The target was a PAS domain-containing protein from Hyphomicrobiales.

Target sequence: MKNTSTRLVFEYWDALRGERAAPERGEIEPGALRHALADTFVLENELIGPVFRLAGTRLCALLGQELRGRAFTALWPDIESQGEIRRLTQTVMDETAGAVAGLSAETTGGATVYLELLLLPLRYRGRTHARMLGAMSAAITPEWLGLDKLESMRMISLRMLWPGAGVRPQSQPQIRSQPPKFMVLPGGRA

Starting binder sequence: MDEEDYEKLFEEFEILLERIFEQYKENKDEKKFLKEAKEVLEILKKPVKKNRKYFSKDELERFEDLLNEMEFYLDEMEERLERLRRQ

Structure prediction before any mutation:
């Protein structure tokens, strides 16, 4: 894992699950991911495939669109690529194992951008195959963010993250004991 | 839009969310809170997205972190409400 957001999301998820194969969706404290949250997303597994339930603002800006409700596989340009991605998401859920993929993407303006994609299984109300936590980012935020967008993507590398193969993070999962910061501001402030 | 307009936009955003949250603390109506908070977030996303260049990098990051955190939290609340409805 080369990108900062990929490492932070994986390390948090890995610490949170502990000895389990995956954490519950409800255990995730978004404040613990801080700035990396803008590169994250949550997929819901529906009959026709995974759909975005949530997507961070930097990810939406990279793709130049609102992602909630859209099919995850639709980000890829052709049926073959979409099938490849669908099989990847199925493997993540079937094996309860993470995946890190390298992506090559092109902007509308013709620039090539390399991305890192992380997919991690989540349990939802005890069930597997319901949710995934992901991150997708470039190593450095592109200067064109908000002005141009990614138009096509393809997977150029893939590594599975099998349960029990990684080094345990030293940090502990943070349990949120209070609402988001601005919601505790003093009343009457102008 | 200039810098004074953005400060006013942020102030209005904070005031609206504070009011919605205070009502939630008093009545514990998660469904109403969820609906109102989502409406406020949607209203404010468009002006910020359209005028990104007028924010400092730090201001934009702070706003986006807050926005992403709120949406993640509200999604969890929505999932909890769906679970309770099916019981």
């Amino acid at each position: 894992m080369k990108n900062t957001s990929t490492r932070l999301v994986f390390e948090y998820w890995d610490a949170l699950r502990g000895e389990r194969a995956a954490p519950e969706r409800g255990e995730i404290e978004p404040g613990a991911l801080r700035h990396a949250l803008a590169d994250t997303f949550v997929l819901e597994n529906e009959l026709i495939g995974p759909v975005f339930r949530l997507a961070g603002t930097r990810l939406c800006a990279l793709l130049g669109q609102e992602l909630r409700g859209r099919a995850f596989t639709a980000l890829w340009p052709d049926i073959e690529s979409q099938g490849e991605i669908r099989r990847l998401t199925q493997t993540v859920m079937d094996e309860t194992a993470g995946a890190v993929a390298g992506l090559s993407a092109e902007t509308t303006g013709g620039a090539t951008v390399y991305l890192e994609l992380l997919l991690l299984p989540l349990r939802y109300r005890g069930r597997t195959h319901a949710r995934m936590l992901g991150a997708m980012s470039a190593a450095i935020t592109p200067e064109w963010l908000g002005l141009d967008k990614l138009e096509s993507m393809r997977m150029i590398s893939l590594r599975m993250l099998w349960p029990g193969a990684g080094v345990r993070p030293q940090s502990q999962p943070q349990i949120r004991s209070q609402p988001p910061k601005f919601m505790v501001l003093p009343g009457g402030r102008a | 839009m200039d810098e004074e307009d953005y400060e006013k936009l942020f102030e209005e955003f904070e005031i609206l969310l504070e009011r919605i949250f205070e009502q939630y603390k008093e009545n514990k109506d998660e469904k109403k809170f969820l609906k109102e908070a989502k409406e406020v977030l949607e209203i404010l996303k468009k002006p910020v997205k359209k005028n990104r260049k007028y924010f400092s990098k730090d201001e934009l990051e702070r706003f986006e972190d807050l926005l992403n955190e709120m949406e993640f939290y509200l999604d969890e609340m929505e999932e909890r409400l769906e679970r309770l409805r099916r019981q």

All structures and changes in binding described here came from computation, not measurement.

The first mutant carried D75N, E76D and E79D in the binder's third helix, and its predicted affinity fell far below that of the starting design. The original acids had formed salt bridges with target arginines: D75 with R25 and R53, E76 with R25, and E79 with R53 and R131. Removing one charge and shortening the other side chains probably disrupted this network, although the mutant could not be placed reliably on the target.

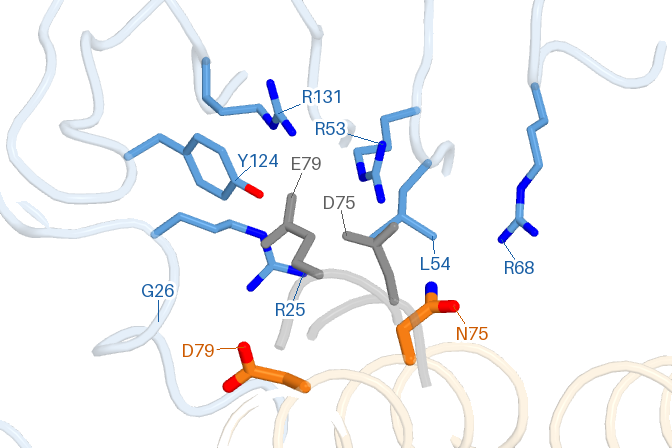
D75N and E79D are overlaid on the earlier pose, with old side chains gray, new ones orange and target residues, including R25, R53 and R131, blue. In every panel, a dashed line is a polar contact in that particular model; the text goes by what most predictions agree on, which may be fewer bonds.

Pairing L66F with E79D in the same helix was predicted to be neutral. The binder shifted, and F66 reached target F182, whereas the leucine had lacked a steady partner. D79 retained the salt bridges to target R53 and R131, suggesting that a shorter acid could serve here. The starting design remained the current lead.

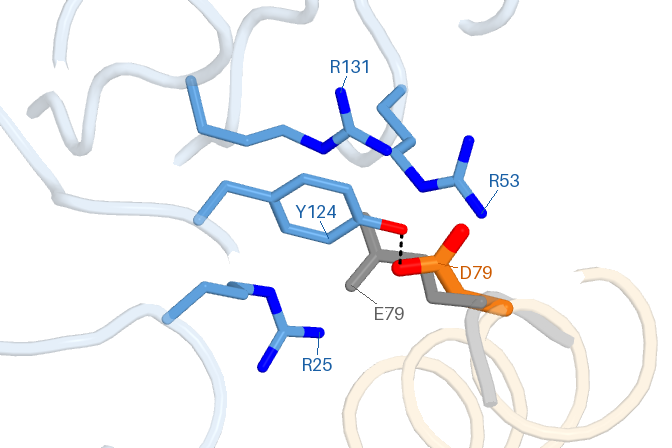
E79D is shown with target R25, R53, Y124 and R131.

With E71W, F72G and R86E, computed binding went down sharply. Binder F72, midway along helix 3, had nestled among target R25, I28, P30, L37, V42 and L54. Glycine would leave this largely hydrophobic pocket empty and also tends to destabilize helices. Either effect was plausible, but no dependable pose emerged, and the other mutations may have contributed.

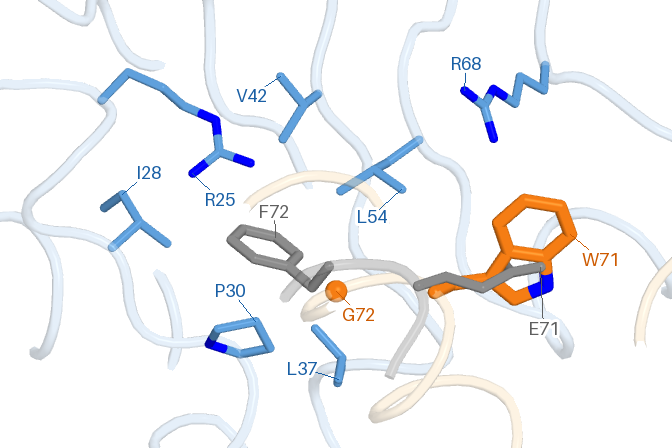
F72G and E71W appear beside target I28, P30, L37, V42 and L54.

The D65Q and L67S mutant was inferior by the score. In helix 3, D65 had hydrogen-bonded to target H35, while L67 only grazed target T57. Serine may have weakened the binder's own hydrophobic packing, but an uncertain pose left the cause unresolved.

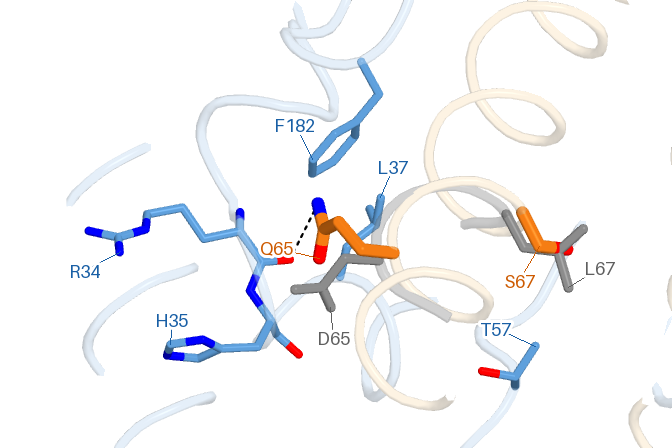
D65Q and L67S are drawn with target R34, H35 and T57.

Predicted affinity also fell with E18D in helix 1 and D65K and L66K in helix 3. Of the original residues, only D65 had made a substantial contact, with target H35; E18 merely brushed target F182. The lysines added positive charge near target R34, but without a reliable pose the loss could not be assigned to them.

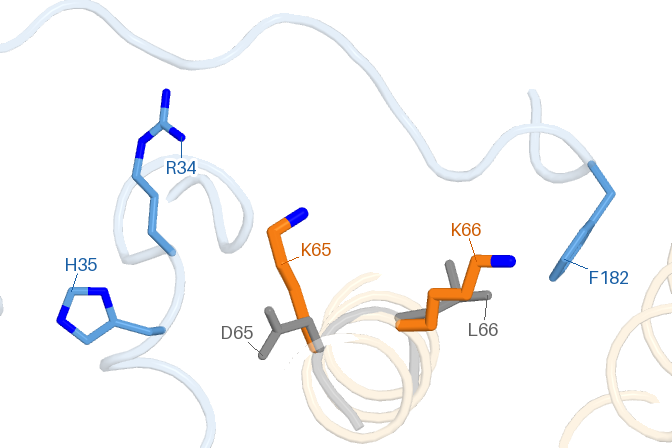
D65K and L66K are shown near target R34, H35 and F182.

The combination of E11L, D65E and E82I was predicted to be deleterious. Binder E11, in helix 1, had no lasting target contact, and E82, late in helix 3, lay at the fringe of target R53 and Y124. Keeping an acid at position 65 was thus no guarantee of success, though the poorly defined complex revealed little more.

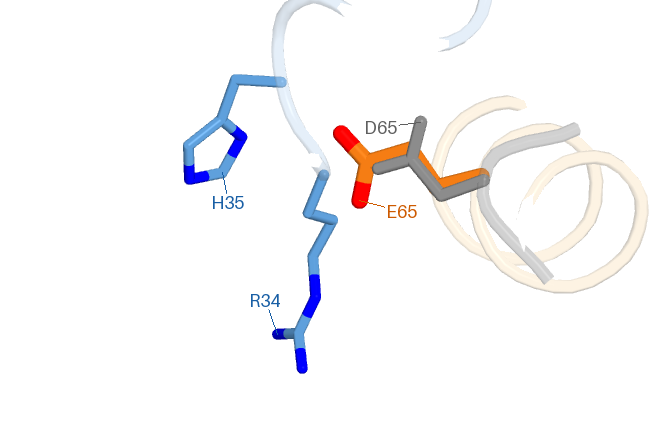
D65E appears with target R34 and H35.

E61Q with F72K made the design far inferior by the score. Binder E61 had rested against target H35, but the likelier cause was the exchange of an aromatic ring for a charged side chain at the pocket lined by target L37 and L54. Again, no trustworthy pose was found.

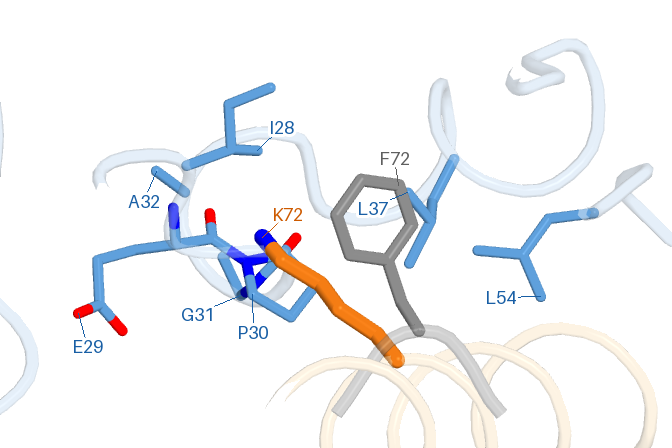
F72K is overlaid on the earlier pose among target I28, P30, L37 and L54.

F21I, L66K and R83E left computed binding essentially unchanged. Neither position 21, in helix 1, nor position 66 steadily touched the target before or after mutation. Near the end of helix 3, E83 gained a salt bridge with target R125, yet this attractive pairing brought the mutant no net advantage, and it was not kept.

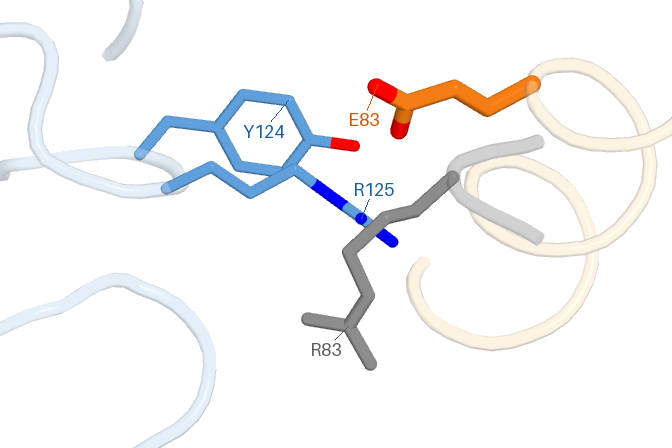
R83E is drawn beside target Y124 and R125.

When F21I was combined with E79D, predicted affinity rose greatly. D79 kept the salt bridges to target R53 and R131 and added a hydrogen bond to target Y124. The pose shifted: binder Y24 hydrogen-bonded to the backbone of target G26, binder Y73 met target P30, and binder K49 lost its salt bridge to target E66. I21 stayed outside the interface and may have adjusted packing between the helices. Each mutation had already appeared in a neutral mutant, so neither alone could take the credit. This mutant became the current lead.

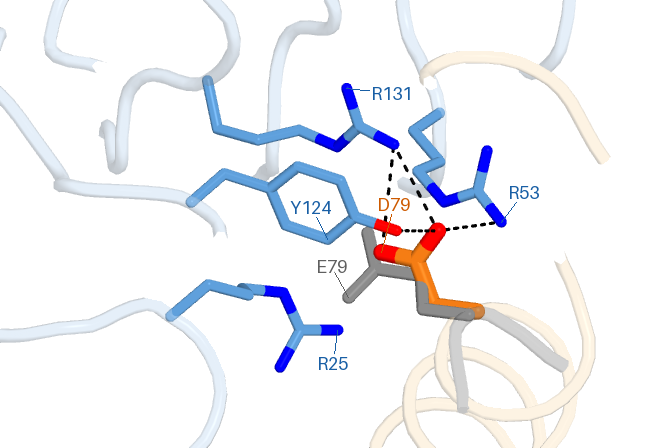
E79D is shown among target R25, R53, Y124 and R131.

Adding E64Q, F72K and Y73F to the current lead was predicted to be strongly deleterious. Binder E64 had hydrogen-bonded to target T57, and Y73 had leaned on target P30. The mutant had no convincing pose, and as with the earlier replacements of F72, loss of the ring from its pocket was the leading suspect.

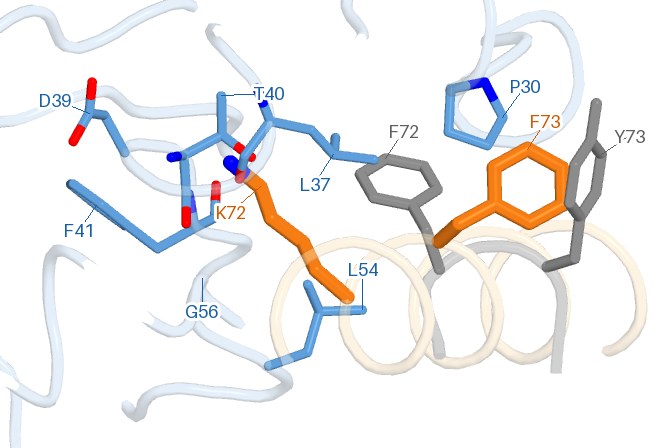
F72K and Y73F are superimposed on the earlier pose near target P30, L37 and L54.

D65K together with N68D sent computed binding steeply down. Binder residue 65 moved from target H35 to R34. D68 preserved the asparagine's hydrogen bonds to target T57 but no longer touched A38, and in the shifted pose binder E76 lost its salt bridge to target R25. A carboxylate is costly to remove from water, so placing one against target L37 may have been unfavorable.

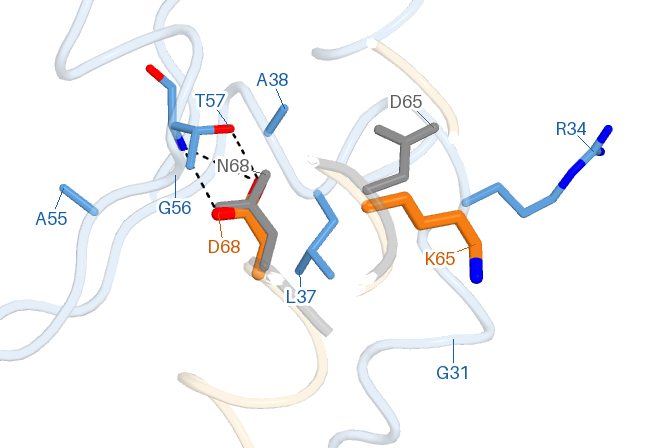
N68D and D65K appear with target R34, L37, A38 and T57.

The D65K and E76L mutant was level with the current lead by the score and was set aside. K65 hydrogen-bonded to target H35, while L76 still lay against target R25 and G26 without the salt bridge. Neither acid therefore seemed essential, which pointed to N68D as the main liability in the preceding mutant.

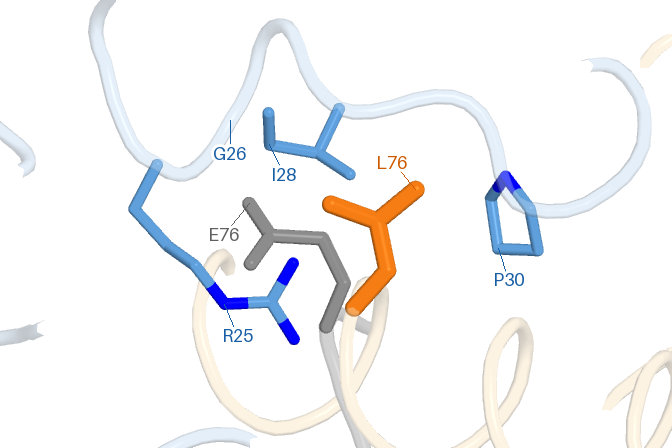
E76L is drawn with target R25, G26, I28 and P30.

E42A and K49I in helix 2, together with E71M in helix 3, were predicted to be beneficial. K49 had lacked a steady partner in the current lead, whereas I49 packed against target T57 and C60. M71 settled onto target L54 and T57, where the glutamate had only skimmed L54. Position 42 remained out of contact. Binder V48 also reached target T57, and binder K45 paired with target E66, although the hydrogen bond from binder Y24 was lost. Broader nonpolar coverage around target T57 probably explained the gain, and all three mutations were carried forward.

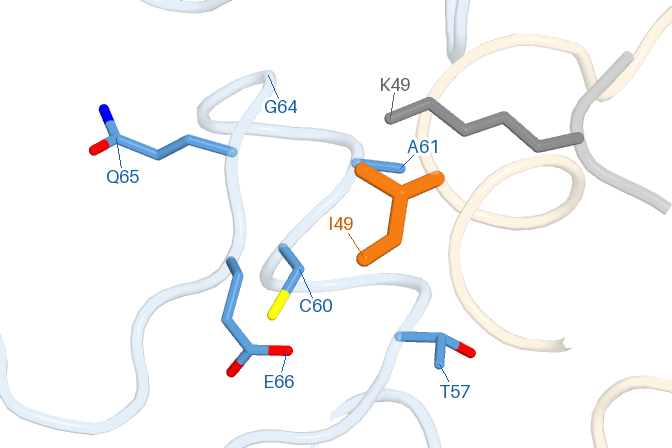
K49I is shown near target T57, C60 and E66, with the old binder laid onto the new pose.

Predicted affinity fell markedly with K45I, E78D and E82R. Binder K45, E78 and E82 had formed salt bridges with target E66, R68 and R53, respectively, and none of the replacements held a steady contact. Presumably isoleucine lacked the necessary charge, aspartate lacked the reach, and arginine was repelled. Helix 2 also lost packing against target T57 and C60.

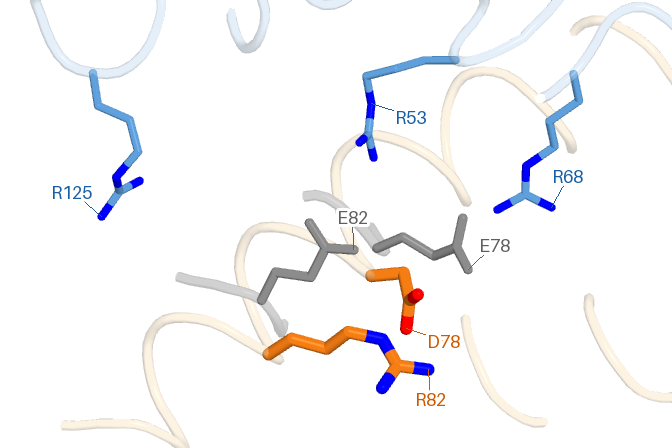
E82R and E78D appear beside target R53, R68 and R125.

The N68D and E78L mutant was much inferior to the current lead by the score. D68 again kept the hydrogen bonds to target T57, but L78 gave up the salt bridge to target R68, and helix 2 lost some of its packing. Both a partly buried charge and the missing ion pair could have contributed.

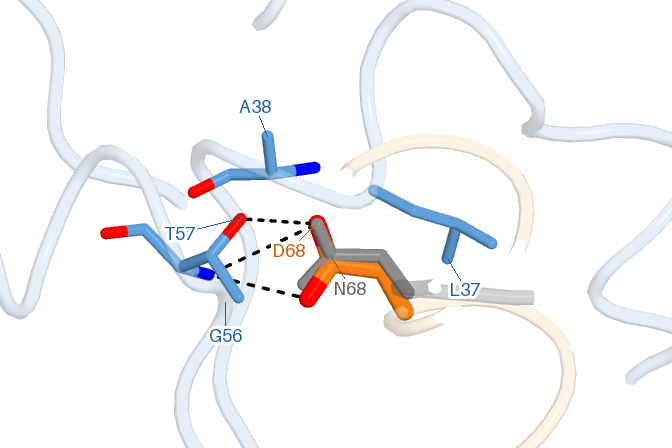
N68D is drawn with target L37, A38, G56 and T57.

The best design overall carried F21I, E42A, K49I, E71M and E79D. Its modelled interface was well defined, and its predicted affinity was far above that of the start.

Final binder sequence: MDEEDYEKLFEEFEILLERIIEQYKENKDEKKFLKEAKEVLAILKKPVIKNRKYFSKDELERFEDLLNEMMFYLDEMEDRLERLRRQ

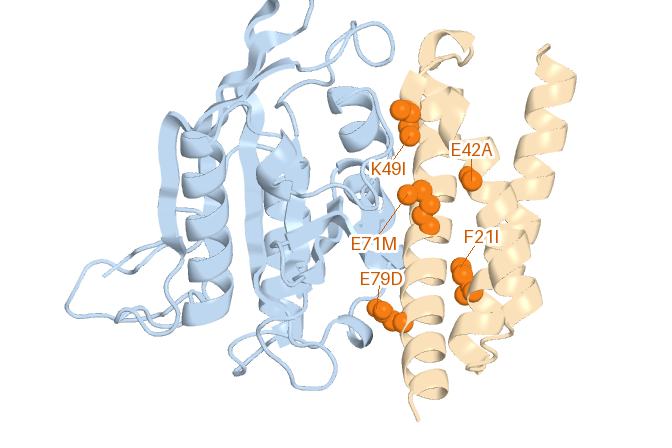
The final complex is shown with the target pale blue, the binder pale orange and the mutated side chains as orange spheres.

For this target, the predictions favored a helix presenting a hydrophobic center flanked by acids. At the center, binder F72 supplied an aromatic ring against target P30, L37 and L54, and N68 offered a neutral amide to target T57. Nonpolar I49 and M71, introduced together, extended the binder's packing. Around them, binder D75, E78, D79 and E82 faced the target's R25, R53, R68 and R131, with the short D79 also bonding to target Y124 in designs containing I21, while binder K45 complemented target E66. Binder positions 65, 66, 76 and 83 tolerated change in some combinations. The predictions argued against replacing F72 with glycine or lysine, putting an acid at position 68, or disturbing several salt bridges at once, although each of these was tested only alongside other mutations.